# Side-chain changes in a nanobody against a phage tail tube assembly chaperone

The target is a phage tail tube assembly chaperone from Lacticaseibacillus, possibly a single domain of it.

Target sequence: MKIKEAKLSDREHIVKATNRVMKATLALQVMMAEIDDVEDADLTPVEQLKQQQKLIDDVMNYITDTLKLNQKEQEKLDDLEFDDTVKIANHVVMRVQGYSEDDIAKLNREESQADDKSEAEAE

The site is largely helical, with hydrophobic side chains lying beside an acidic stretch. The binder is a nanobody, numbered sequentially rather than by an antibody scheme.

Starting nanobody: EVQLVESGGGLVQAGDSLRLSCTASGALPNNYRMAWFRQAPGKEREFVSVISMGFGKTDYADSVRGRFSISADSAKNTVYLQMNSLKPEDTAVYYCAVNLFPISPSARKPSDVNHWGQGTQVTVSS

Co-folded model of the target and the binder:
């Protein structure tokens, strides 16, 4: 499949749903489930920081490894706000899982129900 | 395709309680979050509370923490918001929301929302 991330470069990234890519995608989802299974109040302050560090590192490594980012693209990834990094990760995960670009665009367009001027990314 | 049905709003006195509910239907993934936002007259829509469906992690806006409680019946794709010790400042339209993204570390912003409910009015008189 071909994936383009305009915030990283103009090139199309060729991604094959190999066993390696599928395992990496599942590992990222398992990490999110582990975060969602524990209340913040049940974590020490150090544990909360480690959870945040793991989230950031795992998301960035997933994008880098799955899209096979070059050094220039990795520098751009390092300079993104984390919200934009999360959007890239979601785009890649959903494409690897078999969602079409149209399916993903539909998920990003639901702001119209709220008539909200917020940073809804489908705008 | 995803539909949200809210209920439970109304007019109450300061100090009273209300319970809102919202049921999601349609193409829902195994891991998603349901949230409540609210919009007071002349203000922007603001986050109230969120719960991870199936895993149970919750979060709250500071303004409602300790007074509001979010819970879920994941088998029915239904979320509840128990609102206790209501204040006139809680007067708003309350919106049910879903976040369906695989990676969603916070789900506290309107941009994190894939689908909105139509809203239910809550009015708290002094």
């Amino acid at each position: 499949m071909k994936i383009k991330e305009a915030k990283l470069s103009d090139r199309e990234h060729i991604v094959k749903a190999t066993n390696r890519v599928m395992k990496a995608t599942l590992a990222l989802q398992v990490m999110m489930a582990e975060i969602d299974d524990v209340e913040d109040a049940d974590l020490t302050p150090v544990e909360q920081l480690k959870q945040q560090q793991k989230l950031i590192d795992d998301v960035m490594n997933y994008i880098t490894d799955t899209l096979k980012l070059n050094q220039k693209e990795q520098e751009k990834l390092d300079d993104l706000e984390f919200d934009d990094t999360v959007k890239i990760a979601n785009h890649v995960v959903m494409r690897v899982q078999g969602y079409s670009e149209d399916d993903i665009a539909k998920l990003n367009r639901e702001e119209s129900q709220a008539d909200d001027k917020s940073e809804a990314e489908a705008e | 395709e995803v539909q949200l049905v809210e209920s439970g709003g109304g007019l109450v006195q300061a100090g009273d309680s209300l319970r809102l509910s919202c049921t999601a239907s349609g193409a829902l993934p195994n891991n998603y979050r349901m949230a409540w936002f609210r919009q007071a007259p002349g203000k922007e829509r603001e986050f109230v509370s969120v719960i991870s469906m199936g895993f149970g992690k919750t979060d709250y806006a500071d303004s409602v923490r300790g007074r509001f409680s979010i819970s879920a019946d994941s088998a029915k794709n239904t979320v509840y918001l128990q609102m206790n010790s209501l204040k006139p400042e809680d007067t708003a339209v309350y919106y049910c929301a879903v976040n369906l993204f695989p990676i969603s570390p916070s789900a506290r912003k309107p941009s994190d929302v894939n689908h909105w409910g139509q809203g239910t009015q809550v009015t708290v008189s002094s």

All structures and binding outcomes here are computed, and none has been measured experimentally. Each round alters the template, the best nanobody so far, and is compared with it.

## 1. Position 114

Changing asparagine 114 to aspartate in CDR3 is predicted to be very harmful. Asn114 hydrogen-bonds to the backbone of target Leu107, whereas the variant cannot be placed reliably. Aspartate lacks the amide's hydrogen-bond donor and brings negative charge near target Glu110, either of which could be responsible.

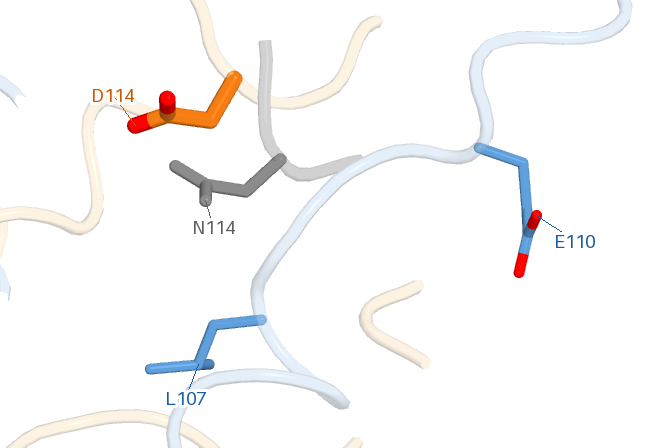
Asparagine 114 to aspartate near target Leu107 and Glu110, with the old side chain gray, the new one orange and target residues blue. In every panel, a dashed line is a polar contact in that particular model; the text counts only contacts that most of the models share.

## 2. Positions 101, 102 and 103

With phenylalanine 101 to tryptophan, proline 102 to leucine and isoleucine 103 to leucine, the nanobody is predicted to bind far worse. In the template's CDR3, Phe101 meets target Asn90 and Asn108, Pro102 covers Val93 and Met94, and Ile103 lies against Leu28, Met32, Val86 and Asn90. No dependable complex emerges, and blame cannot be divided among the changes.

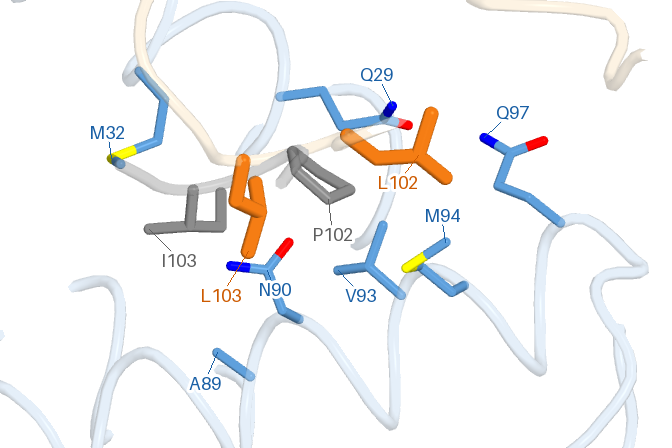
Proline 102 and isoleucine 103, each to leucine, near target Met32, Asn90, Val93 and Met94.

## 3. Positions 27, 101 and 102

Alanine 27 to arginine, phenylalanine 101 to tryptophan and proline 102 to serine are together predicted to be very harmful. The nanobody shifts. Arg27 in CDR1 gains a hydrogen bond to target Tyr99, and Trp101 adds target Met94 and Leu107 to its neighbours. Ser102, however, trades proline's hydrophobic contacts for hydrogen bonds to target Gln29 and Asn90, possibly a poor exchange.

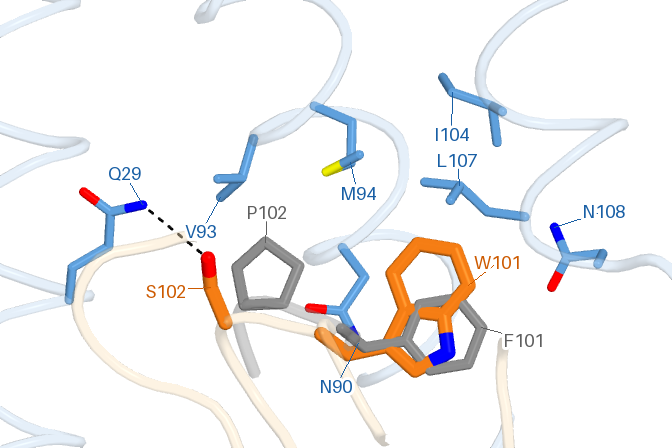
Phenylalanine 101 to tryptophan and proline 102 to serine, near target Gln29, Asn90, Val93 and Met94.

## 4. Positions 31, 56 and 101

Asparagine 31 to arginine, glycine 56 to arginine and phenylalanine 101 to tryptophan give a nanobody predicted to bind better, which becomes the template. Asn31 in CDR1 and Gly56 in CDR2 only graze the target. Their replacements form salt bridges, Arg31 with target Asp36 and Arg56 with target Asp42. The larger ring of Trp101 keeps phenylalanine's contacts and extends over target Met94, Ile104 and Leu107. Charge pairing and hydrophobic burial may both contribute, though neither is isolated.

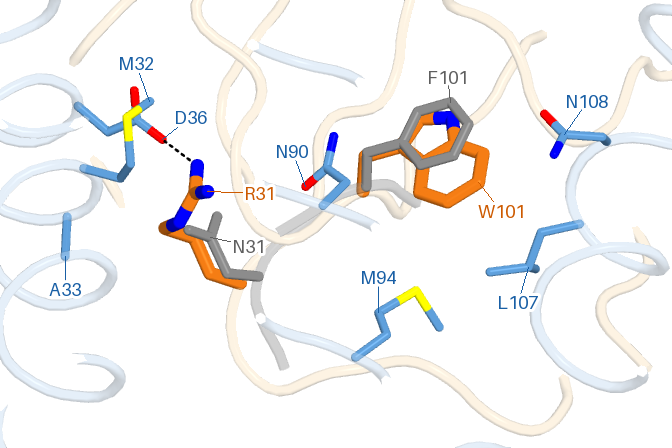
Asparagine 31 to arginine and phenylalanine 101 to tryptophan, near target Asp36, Met94 and Leu107.

## 5. Positions 100, 105 and 114

Combining leucine 100 to phenylalanine, proline 105 to glycine and asparagine 114 to lysine in CDR3 is predicted to be very harmful. No trustworthy placement is found. Leu100 only skims target Leu107, but Pro105 rests against target Leu55, Phe82 and Val86. Glycine may loosen the loop, while lysine removes the amide that bonds to Leu107.

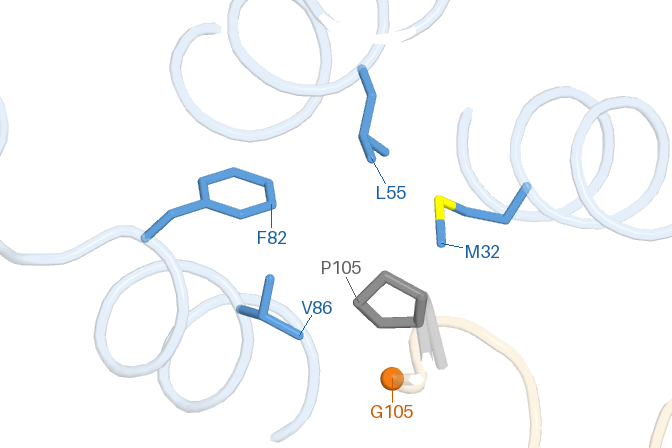
Proline 105 to glycine, near target Leu55, Phe82 and Val86.

## 6. Positions 100, 104 and 105

Leucine 100 to valine, serine 104 to alanine and proline 105 to serine are jointly predicted to be harmless, though without gain, so the template stays. Val100 sits more firmly against target Leu107, and Ala104 remains as distant from target Met32 as serine. Ser105 surrenders most of proline's packing, and binder Arg33 loses its salt bridge to target Asp36. Pro105 thus appears dispensable, at least in this combination.

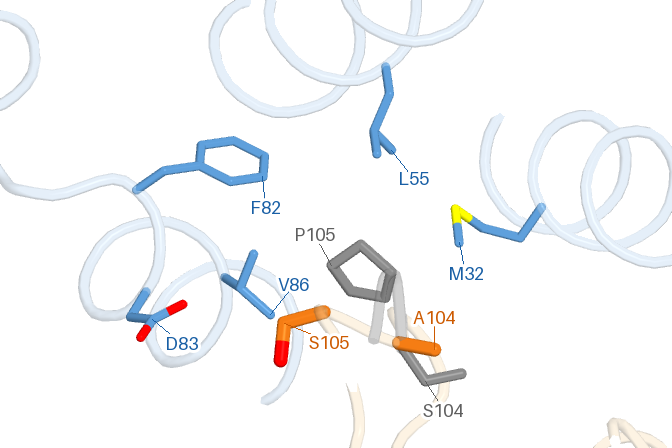
Serine 104 to alanine and proline 105 to serine, near target Met32, Leu55, Phe82 and Val86.

## 7. Position 104

Serine 104 to proline yields a variant predicted to bind worse. Proline closes on target Met32, which serine only brushes, and binder Ile103 gains target Ala89. Yet Ile103 loses its packing against target Asn90, and Pro105 leaves target Leu55 and Val86. The rigid ring probably reshapes CDR3 at its neighbours' expense.

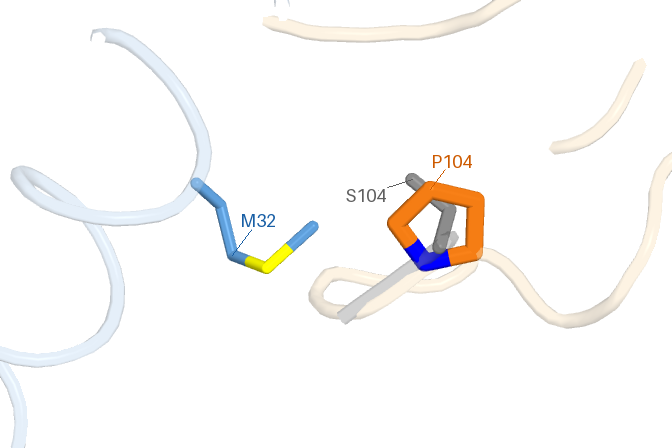
Serine 104 to proline, beside target Met32.

## 8. Positions 31, 55 and 114

Arginine 31 to valine, phenylalanine 55 to isoleucine and asparagine 114 to isoleucine are predicted to be harmful as a set. Val31 forfeits the salt bridge to target Asp36. Ile55 in CDR2 keeps target Ala33 but loses Asp36 and Asp37, and Ile114 replaces a hydrogen bond with packing against target Leu107, Glu110 and Glu111. The nanobody moves, gaining some contacts but breaking the backbone hydrogen bonds from its Arg56 and Lys57 to Asp36. Nonpolar side chains seem ill suited to this acidic stretch.

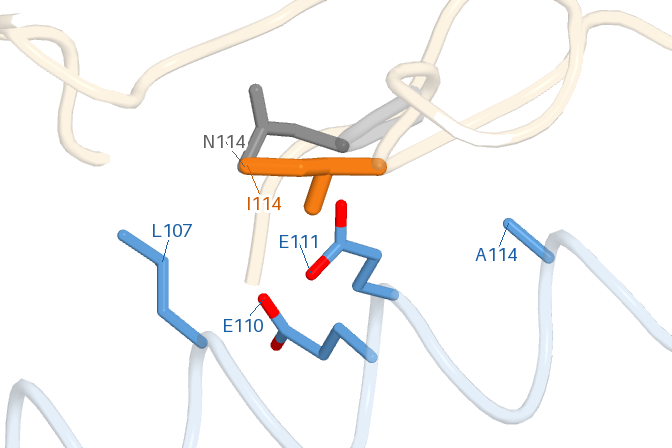
Asparagine 114 to isoleucine, near target Leu107, Glu110 and Glu111.

## 9. Positions 55, 104 and 109

After phenylalanine 55 to tryptophan, serine 104 to lysine and lysine 109 to serine, the nanobody is predicted to bind worse. Trp55 covers the same target residues as phenylalanine, and Lys104 still makes little contact with target Met32. Ser109 in CDR3 gives up lysine's salt bridge to target Asp83, the likeliest cause.

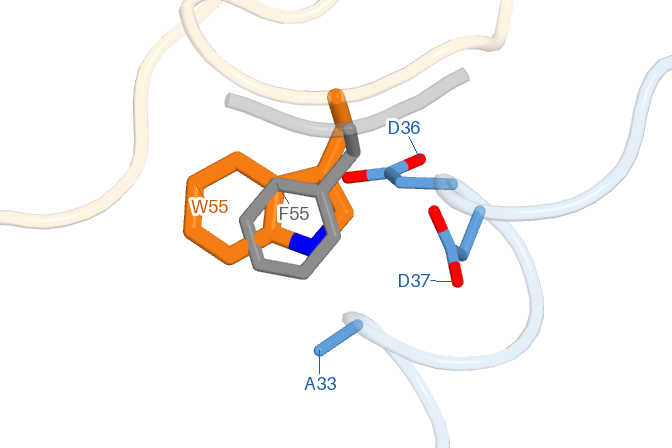
Phenylalanine 55 to tryptophan, near target Ala33, Asp36 and Asp37.

## 10. Positions 30, 31 and 114

Asparagine 30 to proline, arginine 31 to asparagine and asparagine 114 to aspartate are predicted to be very harmful together. The complex cannot be modelled with confidence. Asn30 has no stable contact to lose, but removing Arg31 takes away a partner for target Asp36. Given round 1, Asp114 alone might suffice to explain the decline.

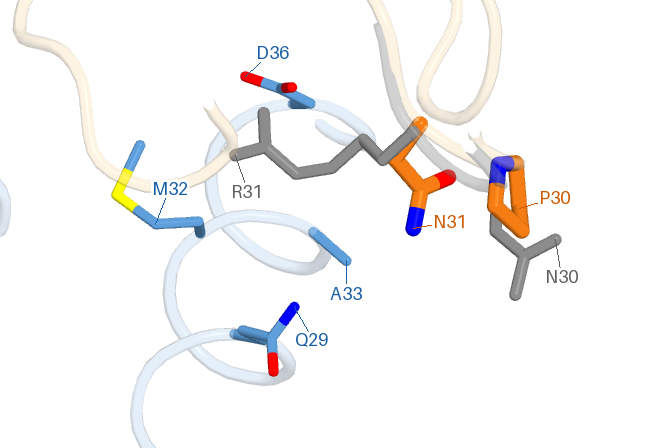
Asparagine 30 to proline and arginine 31 to asparagine, overlaid on the template's pose near target Met32, Ala33 and Asp36.

## 11. Position 33

Arginine 33 to lysine in CDR1 is predicted to be helpful and enters the template. Lysine preserves the positive charge and the salt bridge to target Asp36, while binder Ser52 loses its hydrogen bond to that residue. These contacts do not explain the gain, although the slimmer side chain may fit a crowded spot more easily.

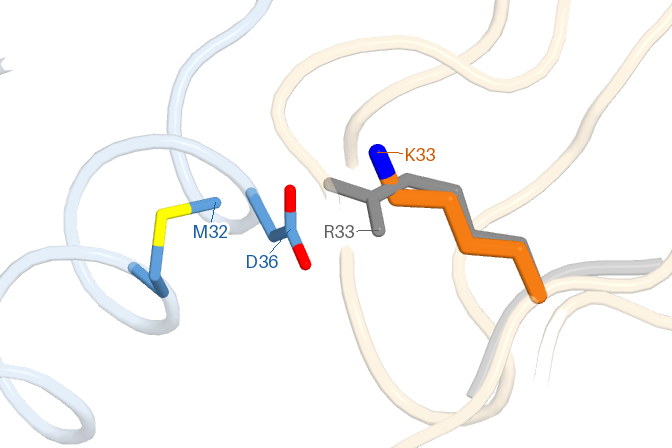
Arginine 33 to lysine, near target Met32 and Asp36.

## 12. Position 114

The change of asparagine 114 to histidine is predicted to be harmful. Histidine leans against target Leu107 without making asparagine's hydrogen bond to its backbone. Elsewhere, binder Ser52 regains its bond to target Asp36, and binder Lys57 reaches target Ile35 and Gln51. These additions apparently fail to compensate, suggesting that the amide's precise geometry matters.

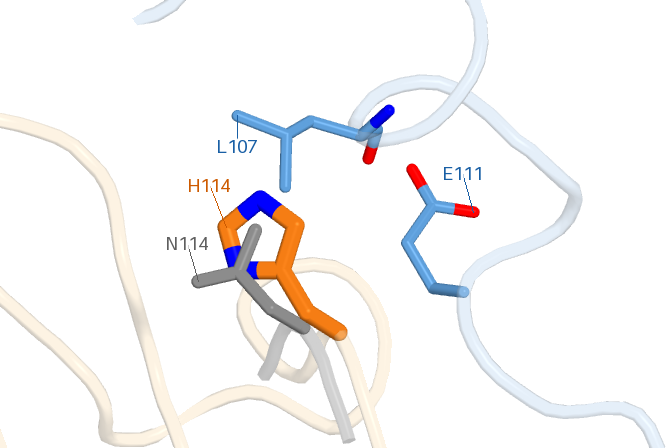
Asparagine 114 to histidine, near target Leu107 and Glu111.

## 13. Positions 31, 52 and 109

A variant carrying arginine 31 to lysine, serine 52 to arginine and lysine 109 to glutamate is predicted to bind far worse. Arg52 in CDR2 gains a salt bridge to target Asp36, but Lys31 loses one, and binder Arg56 slips off target Asp37. Glu109 abandons target Asp83 and may repel it, consistent with round 9.

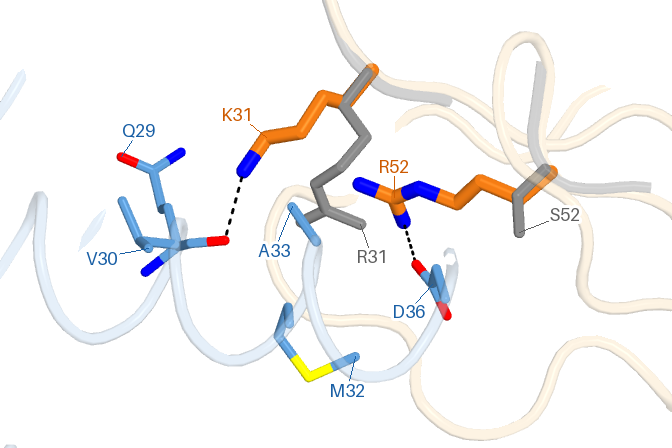
Arginine 31 to lysine and serine 52 to arginine, near target Ala33 and Asp36.

## 14. Positions 56, 102 and 103

Arginine 56 to glycine, proline 102 to leucine and isoleucine 103 to leucine are predicted to be very harmful in combination. No credible arrangement results. Glycine cannot make the salt bridge to target Asp42. The leucines recur from round 2, hinting that this hydrophobic surface needs a particular shape, though neither is tested alone.

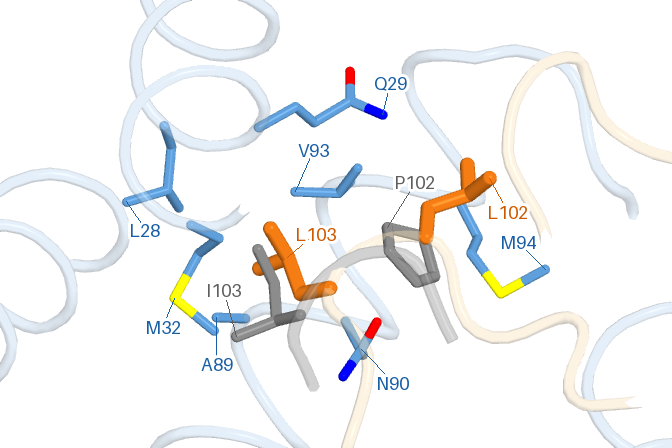
Proline 102 and isoleucine 103, each to leucine, near target Leu28, Met32, Val93 and Met94.

## 15. Positions 56, 57 and 103

With arginine 56 to asparagine, lysine 57 to histidine and isoleucine 103 to histidine, the design is predicted to bind far worse. Its position on the target is uncertain. CDR2 loses the charges that pair with target Asp42 and Asp40, and a polar ring replaces the isoleucine beside target Leu28 and Met32. Any of these could contribute.

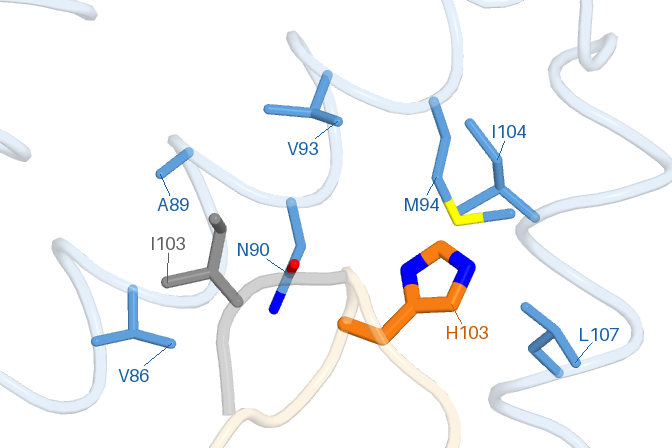
Isoleucine 103 to histidine, overlaid on the template's pose near target Val86, Ala89 and Asn90.

## What the target asks of a binder

The best design comes from round 11 and carries Arg31, Lys33, Arg56 and Trp101. It is predicted to bind better than the starting nanobody, through a confidently modelled interface.

Final nanobody: EVQLVESGGGLVQAGDSLRLSCTASGALPNRYKMAWFRQAPGKEREFVSVISMGFRKTDYADSVRGRFSISADSAKNTVYLQMNSLKPEDTAVYYCAVNLWPISPSARKPSDVNHWGQGTQVTVSS

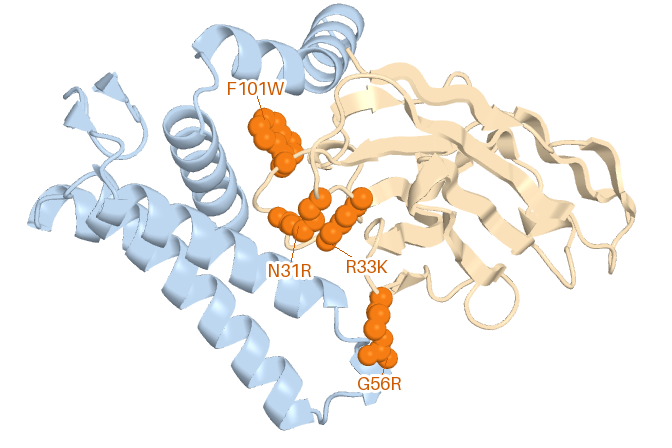
The final complex, with the target pale blue, the nanobody pale orange and the changed side chains as orange spheres.

The predictions favor positive charge facing the target's aspartates: binder Arg31 and Lys33 at Asp36, Arg56 at Asp42, Lys57 at Asp40 and Lys109 at Asp83. Binder Phe55 lies across the acidic stretch, and backbone hydrogen bonds from CDR2 help hold it in place.

Against the hydrophobic surface, they favor a large aromatic at binder position 101, beside target Met94, Ile104 and Leu107, followed by Pro102 and Ile103. Most of these preferences rest on combined changes. Binder positions 100, 104 and 105 appear to tolerate some smaller side chains.

Isolated changes give the firmest guidance: the predictions favor lysine over arginine at 33 and asparagine at 114, and disfavor proline at 104 and aspartate or histidine at 114. They also caution against removing the positive charges that face the aspartates, or accepting new contacts that displace established ones.